User: The target is competence protein ComGG from Lactococcus: MFSMFLQFYLERQIDDARQLRSEKEQLTAELMVSVALKTDLKSQGQIHFDSGDLSYNLLTDSSASSKITDHSSDEKTYQFSIHLKDGANFQIKN

The starting nanobody is: QVQLQESGGGLVQAGGSLRLSCAASGRISSNSIMGWFRKAPGKEREFVAAIRLSSGNTYYADSVKGRFAFSRDNAKNTVYLQMNSLKPEDTAVYYCVAIQILGVTGTTITLKDYWGQGTQVTVSS

Modelled complex:
Amino acid sequence: MFSMFLQFYLERQIDDARQLRSEKEQLTAELMVSVALKTDLKSQGQIHFDSGDLSYNLLTDSSASSKITDHSSDEKTYQFSIHLKDGANFQIKN
Amino acid sequence: QVQLQESGGGLVQAGGSLRLSCAASGRISSNSIMGWFRKAPGKEREFVAAIRLSSGNTYYADSVKGRFAFSRDNAKNTVYLQMNSLKPEDTAVYYCVAIQILGVTGTTITLKDYWGQGTQVTVSS
């Protein structure tokens, strides 16, 4: 009969491996965004990496700017959608 | 705000070694990534190495695994890249980068990134 202790041990090993893979995937997505920001981004577009695809679109600073001030600023915030080749997906705002 | 200062670049013969340093000024949160990218003429920026500060886990590009080693001095807010067995194809401007996670809302991660001005590494044959 399968031991409860062996089952708990195997589940922990699987969870540790999933955590390490998830951390590597998130790191990859974060690094892709950092690289994209060093390029001349348009209002929207897509960039292909060896690790996957990144798409982006410019966000307006809607809540603070639309309510109080008519001054525009050079600050830009983008929404990034990352689709890694291993199947992981991330949404990143910067 | 965070400012990054690279040092340690220079000219070295193939097979030689260099140690790059990146000192951060300002507050770096524990959930940040610090890392290195490089840009060679006519090539895209290439990831080299990174560390997730919270876990201490390090990550390397395949082209540098076994030759480059990442380390840090937490007391001085400084990371290092030891580069051994250097090849002419390692010639590039090396940039230190810090990526701060500002928050997570739902499934969206909000980041702020900082880049150094770069340090030139030239490997002659």

Where do they meet?

Expert: The binder's CDR1, CDR2 and framework cover a target helix from E23 to K38, including hydrophobic L27, L31 and V35. CDR3 also touches this helix and pairs its backbone with the target strand at Q91 and K93. Numbering is sequential along each chain, with no antibody scheme. All structures and binding outcomes here are computed, and none is confirmed by measurement.

User: What do the binder changes R52->N and I99->R do?

Expert: Predicted affinity falls. Binder R52 forms salt bridges with target E23 and E30, while I99 rests against target E30, L31 and S34. The mutant has no reliable pose, but losing those bridges and putting a charge beside a leucine may both hurt.

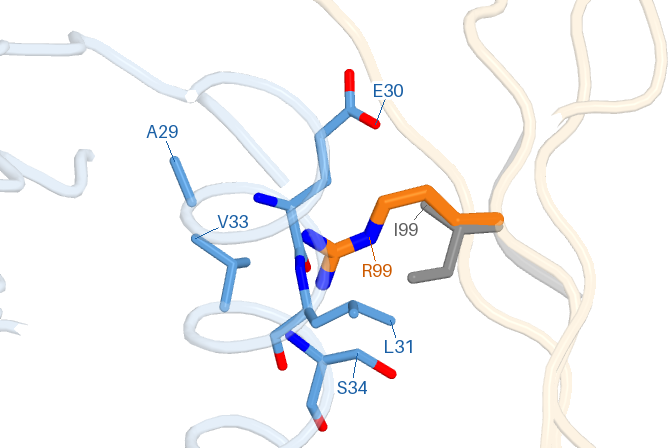
I99->R is overlaid on the earlier pose near target E30, L31 and S34, with the old side chain gray, the new orange and target residues blue. Dashes in these pictures mark polar contacts in a single prediction; some don't hold up in repeat predictions, and the text doesn't count them.

User: How about A50->Q with T108->S?

Expert: This is expected to be a weaker binder. Binder A50 sits against target L27, and T108 against target Q91, I92 and K93. Glutamine may crowd the helix and serine gives up a methyl group, but the new arrangement is uncertain.

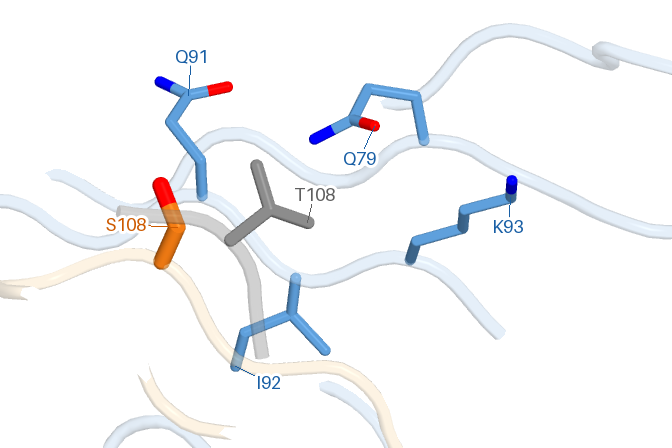
T108->S is shown with target Q79, Q91, I92 and K93.

User: And T107->Q with D113->Q?

Expert: The pair is predicted to be tolerated, without gain, so the starting design remains the current lead. Either residue at binder 107 only grazes target Q91. Binder Q113 keeps the hydrogen bond to target S34 and adds packing there and on L37, while binder W115 loses its bond to that serine.

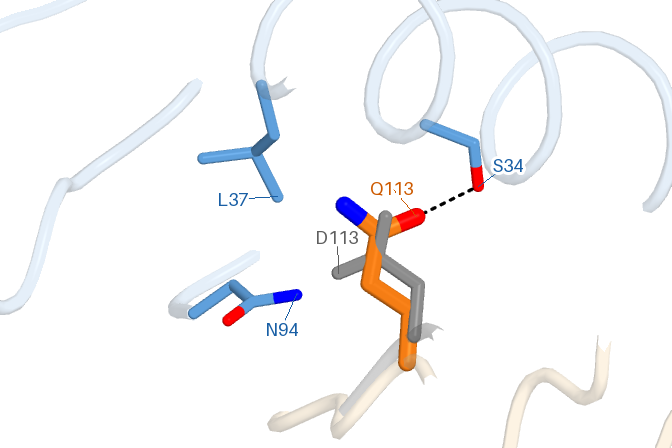
D113->Q is shown with target S34, L37 and N94.

User: What about Y59->S and D113->S?

Expert: They are predicted to impair binding. Binder Y59 hydrogen-bonds to target E23 and lies across E23, K24 and L27, while binder D113 bonds to target S34. Serine probably cannot replace the ring's broad surface, though no dependable pose shows this.

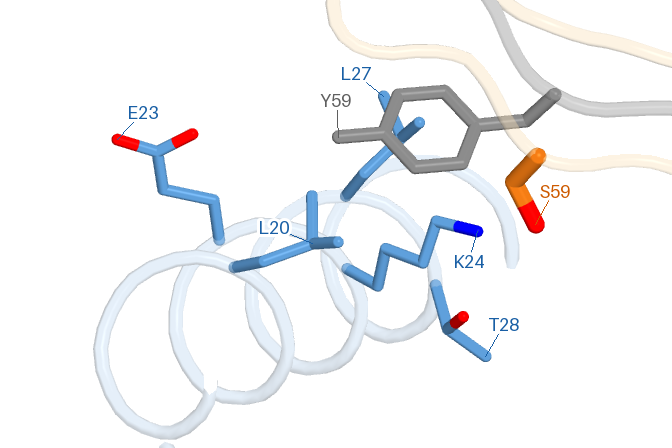
Y59->S is shown with target E23, K24 and L27.

User: V97->K together with I109->Y?

Expert: Predicted affinity drops. Binder V97 only brushes target S34, whereas I109 contacts target Q26 and pairs with the target strand. A bulky ring might disturb that pairing, or the lysine might fit poorly; the mutant cannot be placed confidently.

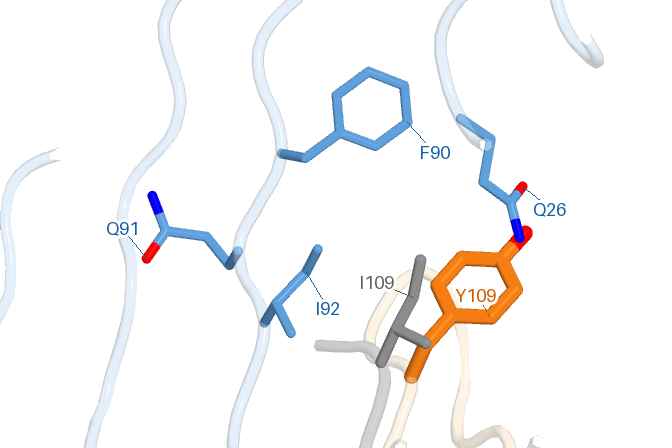
I109->Y is overlaid on the earlier pose near target Q26, F90, Q91 and I92.

User: What does T110->N do alone?

Expert: The modelled interface improves, and this mutant becomes the current lead. Threonine leans on target K93, which asparagine hardly reaches. Binder I99 also loses its packing on target S34, and binder W115 its hydrogen bond there. These contacts do not explain the gain.

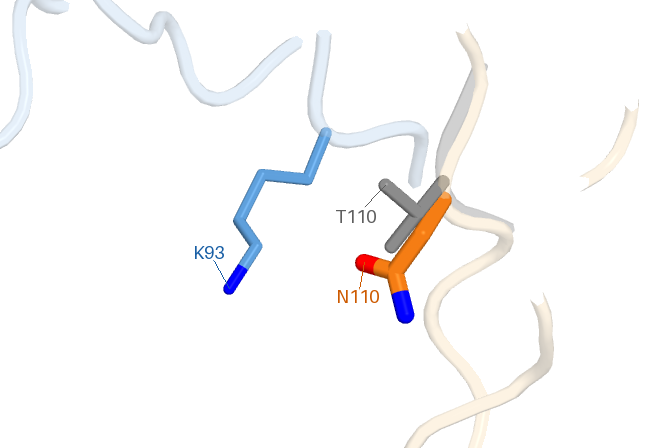
T110->N is shown with target K93.

User: What happens with A50->V and Y59->D?

Expert: Predicted affinity falls sharply. In the current lead, binder A50 skims target L27 and Y59 covers target K24 and L27. No reliable pose emerges, but aspartate plausibly sacrifices that packing and brings negative charge near target E23.

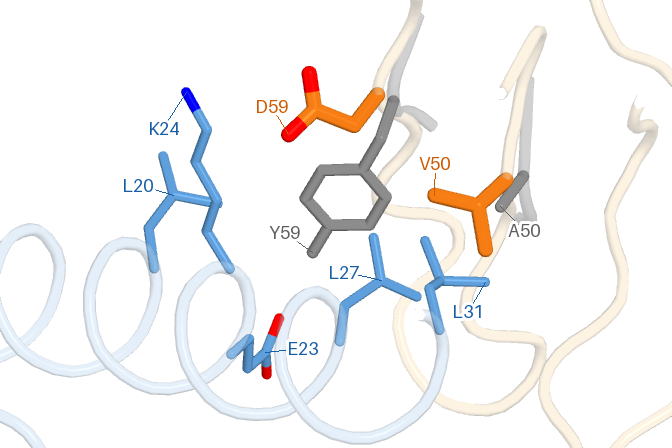
Y59->D and A50->V are overlaid on the earlier pose near target E23, K24, L27 and L31.

User: And T108->S with L111->A?

Expert: The pair is predicted to be advantageous and joins N110 in the current lead. Binder S108 retains only slight contact with target Q91. Binder A111 loses leucine's packing on target E30, I92 and N94 but keeps the backbone bond to K93. Meanwhile, binder T107 and I109 gain contact with target F90, and T107 gains a backbone bond to target Q91. Smaller side chains may let the loop settle along the strand, though neither change can be credited alone.

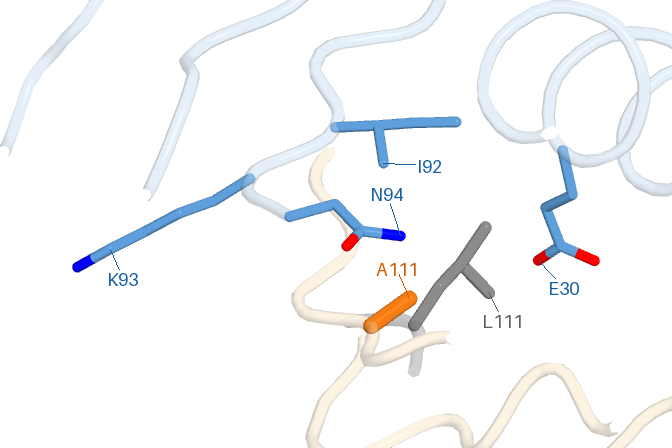
L111->A is shown with target E30, I92, K93 and N94.

User: How do I109->L and D113->E fare?

Expert: They are predicted to be very damaging. Binder I109 now fits against target Q26, F90 and I92, and D113 hydrogen-bonds to target S34 and N94. Both changes preserve chemical character, suggesting that shape or length matters, but the new contacts are unresolved.

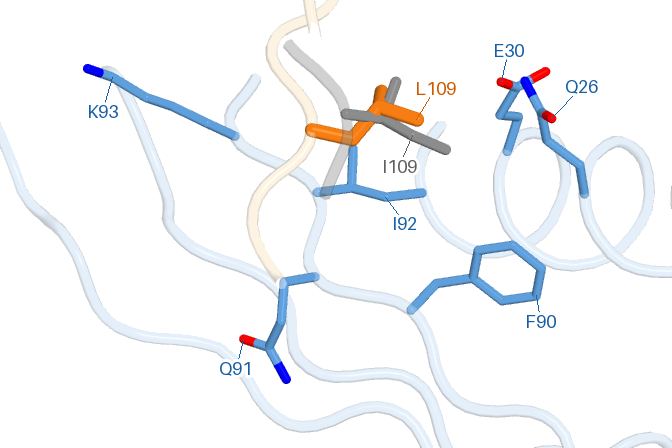
I109->L is overlaid on the earlier pose near target Q26, F90 and I92.

User: Y59->R by itself?

Expert: This is expected to be a much weaker binder. The tyrosine lies against target Y9 and L27 in the current lead. Arginine yields no trustworthy pose, and its flexible, charged chain probably replaces the ring poorly.

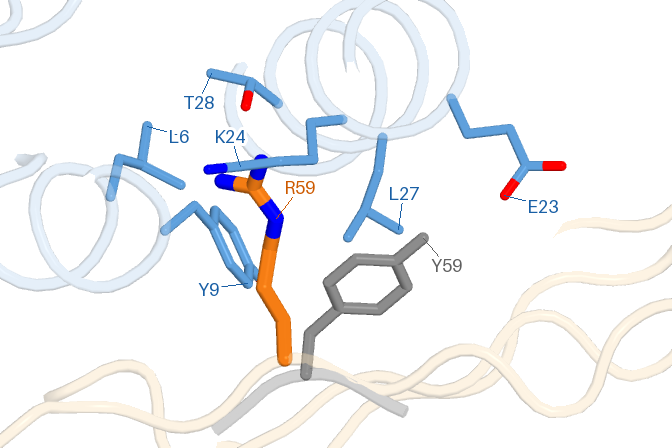
Y59->R is overlaid on the earlier pose near target Y9, E23, K24 and L27.

User: What about R52->H with D113->I?

Expert: Predicted affinity falls steeply. Binder R52 now only grazes target E23, Q26 and L27, but D113 bonds to target S34 and N94. Isoleucine's side chain cannot make those bonds, a possible cause, although the pose is uncertain and histidine may contribute.

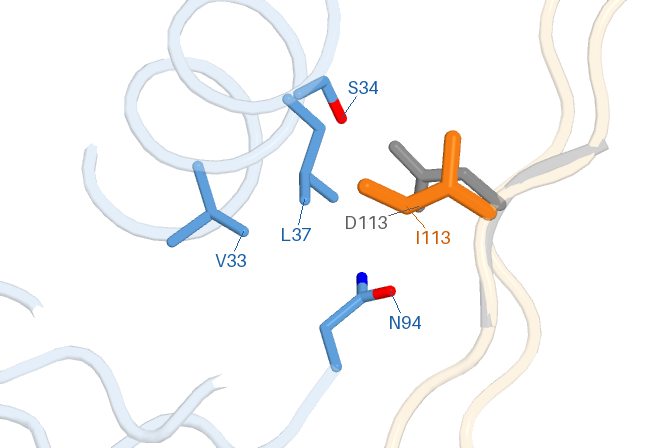
D113->I is overlaid on the earlier pose near target S34, L37 and N94.

User: And T107->S with D113->S?

Expert: The modelled interface deteriorates greatly. Yet binder S107 keeps the contacts with target F90 and Q91, S113 still bonds to target S34 and N94, and binder I99 regains contact with target S34. The contacts leave this loss unexplained.

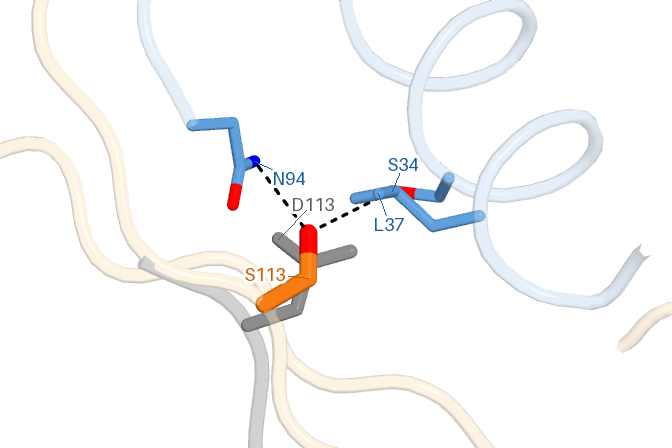
D113->S is shown with target S34, L37 and N94.

User: What follows from Y59->F and N110->Y?

Expert: A weaker binder is expected. The ring at binder 59 shifts from target Y9 and L27 to L20, E23, K24 and L27, while position 110 stays against target K93. Binder S55 and N57 gain contacts with target E23. Losing the hydroxyl or adding bulk at 110 might matter, but no clear cause appears.

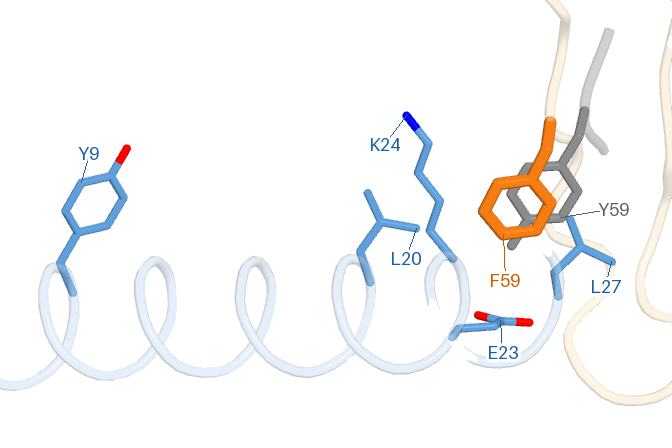
Y59->F is shown with target Y9, L20, E23, K24 and L27.

User: Y59->W plus I99->L?

Expert: These are predicted to impair binding severely. Binder W59 covers target E23, K24 and L27 and leaves Y9. Binder L99 only skims the helix, where isoleucine presses on target E30. That looser fit may contribute, despite a new bond from binder S55 to target E23.

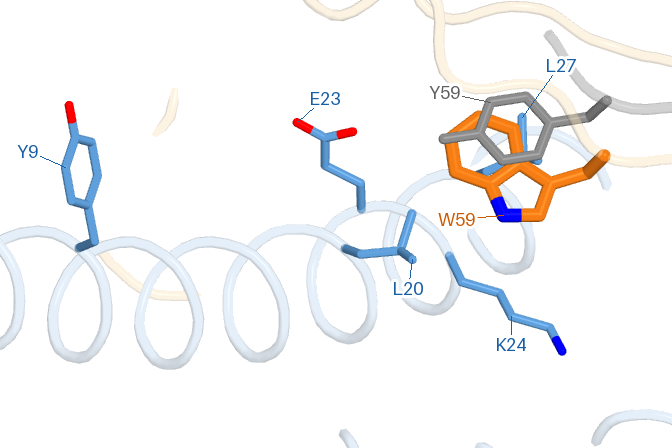
Y59->W is shown with target Y9, E23, K24 and L27.

User: How about R52->K and S108->Q?

Expert: Predicted affinity rises, and both changes enter the current lead. Two glancing contacts become closer: binder K52 rests on target E23, and Q108 lies against target Q91 while hydrogen-bonding to Q79. Binder S55 and Y59 gain bonds to target E23, although the packing on target F90 and binder T107's backbone bond disappear. Lysine plausibly suits the acidic patch and glutamine reaches farther across the strands, but their shares are unknown.

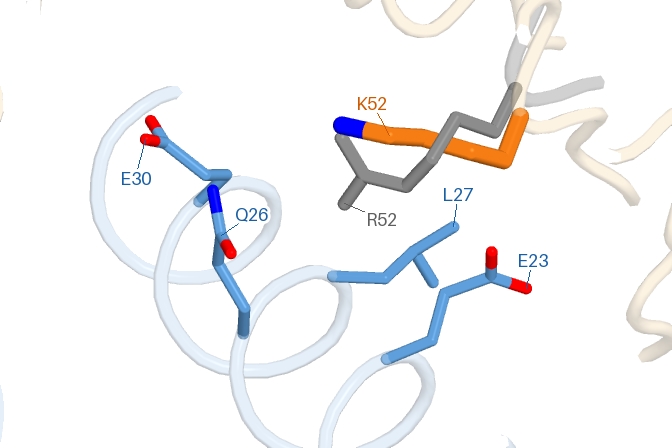
R52->K is shown with target E23, Q26, L27 and E30.

User: What does D113->E do alone?

Expert: It is predicted to be highly damaging. Aspartate sits against target S34 and bonds to both S34 and N94. Glutamate keeps the charge but gives no dependable pose, so its extra length may suit this arrangement poorly.

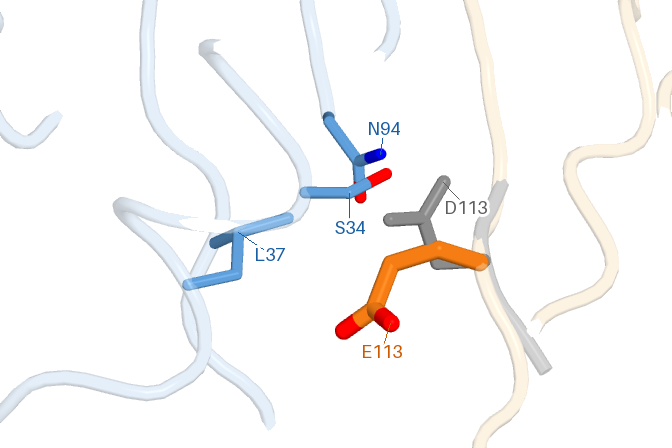
D113->E is shown with target S34, L37 and N94.

User: And I109->M with A111->Q?

Expert: The modelled interface deteriorates markedly. Strand pairing survives, binder M109 adds contact with target E30, and Q111 adds packing on target E30, V33 and I92, plus hydrogen bonds to E30 and N94. Binder I99 and W115 gain contacts too. Nothing here accounts for the decline, so more contacts need not mean a better prediction.

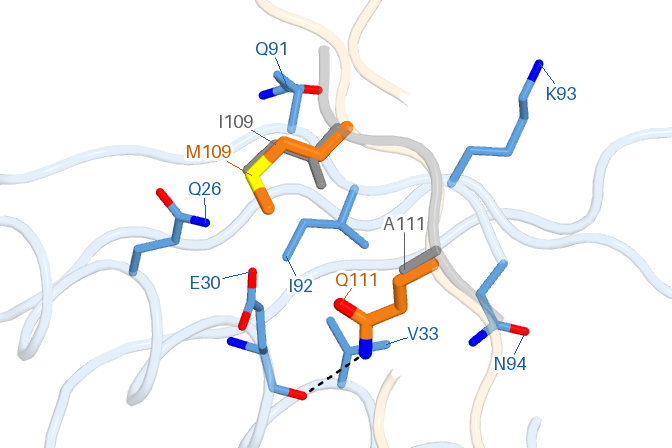
I109->M and A111->Q are shown with target Q26, E30, V33, I92 and N94.

User: Q108->S with D113->P?

Expert: A far weaker binder is expected, with no reliable pose. Serine is probably too short for binder Q108's bond to target Q79. Proline constrains the backbone and lacks the polar group that aspartate offers target S34 and N94.

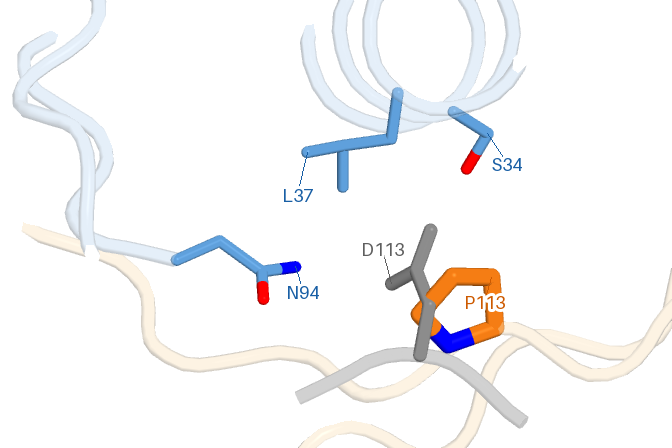
D113->P is shown with target S34, L37 and N94.

User: What about K52->Y?

Expert: Predicted affinity falls a long way. Lysine lies against target E23, and tyrosine substitutes a rigid, neutral ring. Lost charge or crowding could be responsible, though the mutant's placement is uncertain.

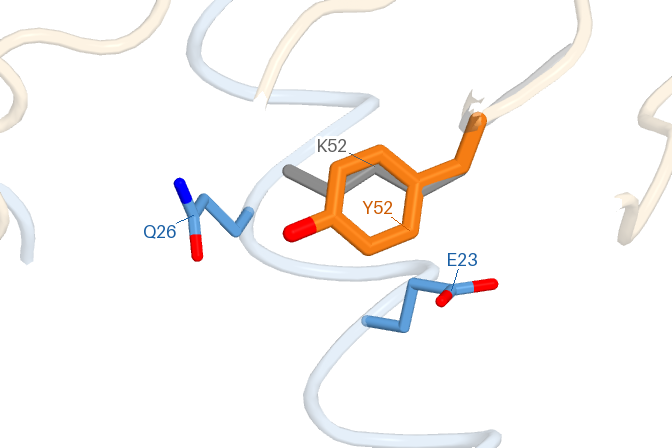
K52->Y is overlaid on the earlier pose near target E23 and Q26.

User: Which design comes out best overall?

Expert: The current lead, carrying R52->K, T108->Q, T110->N and L111->A, is expected to be a much stronger binder than the start, and its modelled pose is confident. Its sequence is: QVQLQESGGGLVQAGGSLRLSCAASGRISSNSIMGWFRKAPGKEREFVAAIKLSSGNTYYADSVKGRFAFSRDNAKNTVYLQMNSLKPEDTAVYYCVAIQILGVTGTQINAKDYWGQGTQVTVSS

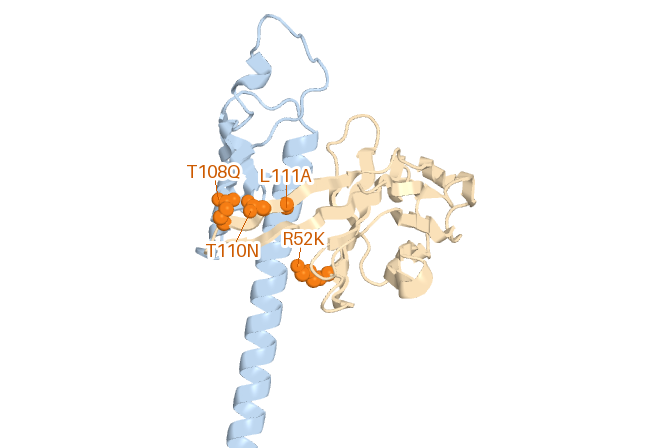
The whole final complex shows the target in pale blue, the binder in pale orange and side chains that differ from the start as orange spheres.

User: So what does this target want from a binder?

Expert: The predictions favor hydrophobic cover for target L27, L31 and V35, supplied by binder I33, F37, F47 and a small A50. Around target E23, they favor a flexible positive residue at binder 52, polar partners at 55 and 57, and tyrosine at 59.

Along the target strand, they favor backbone pairing through binder I109 and a small A111, with asparagine at 110 and glutamine at 108 reaching target Q79. The support for binder K52, Q108 and A111 comes from paired changes. Aspartate at binder 113 suits target S34 and N94, although glutamine is tolerated in one pair on the starting design.

The clearest binder changes to avoid, each predicted to be very damaging alone, are K52->Y, Y59->R and D113->E. Paired changes also argue against replacing binder I99 or I109, or enlarging position 111 merely to add contacts.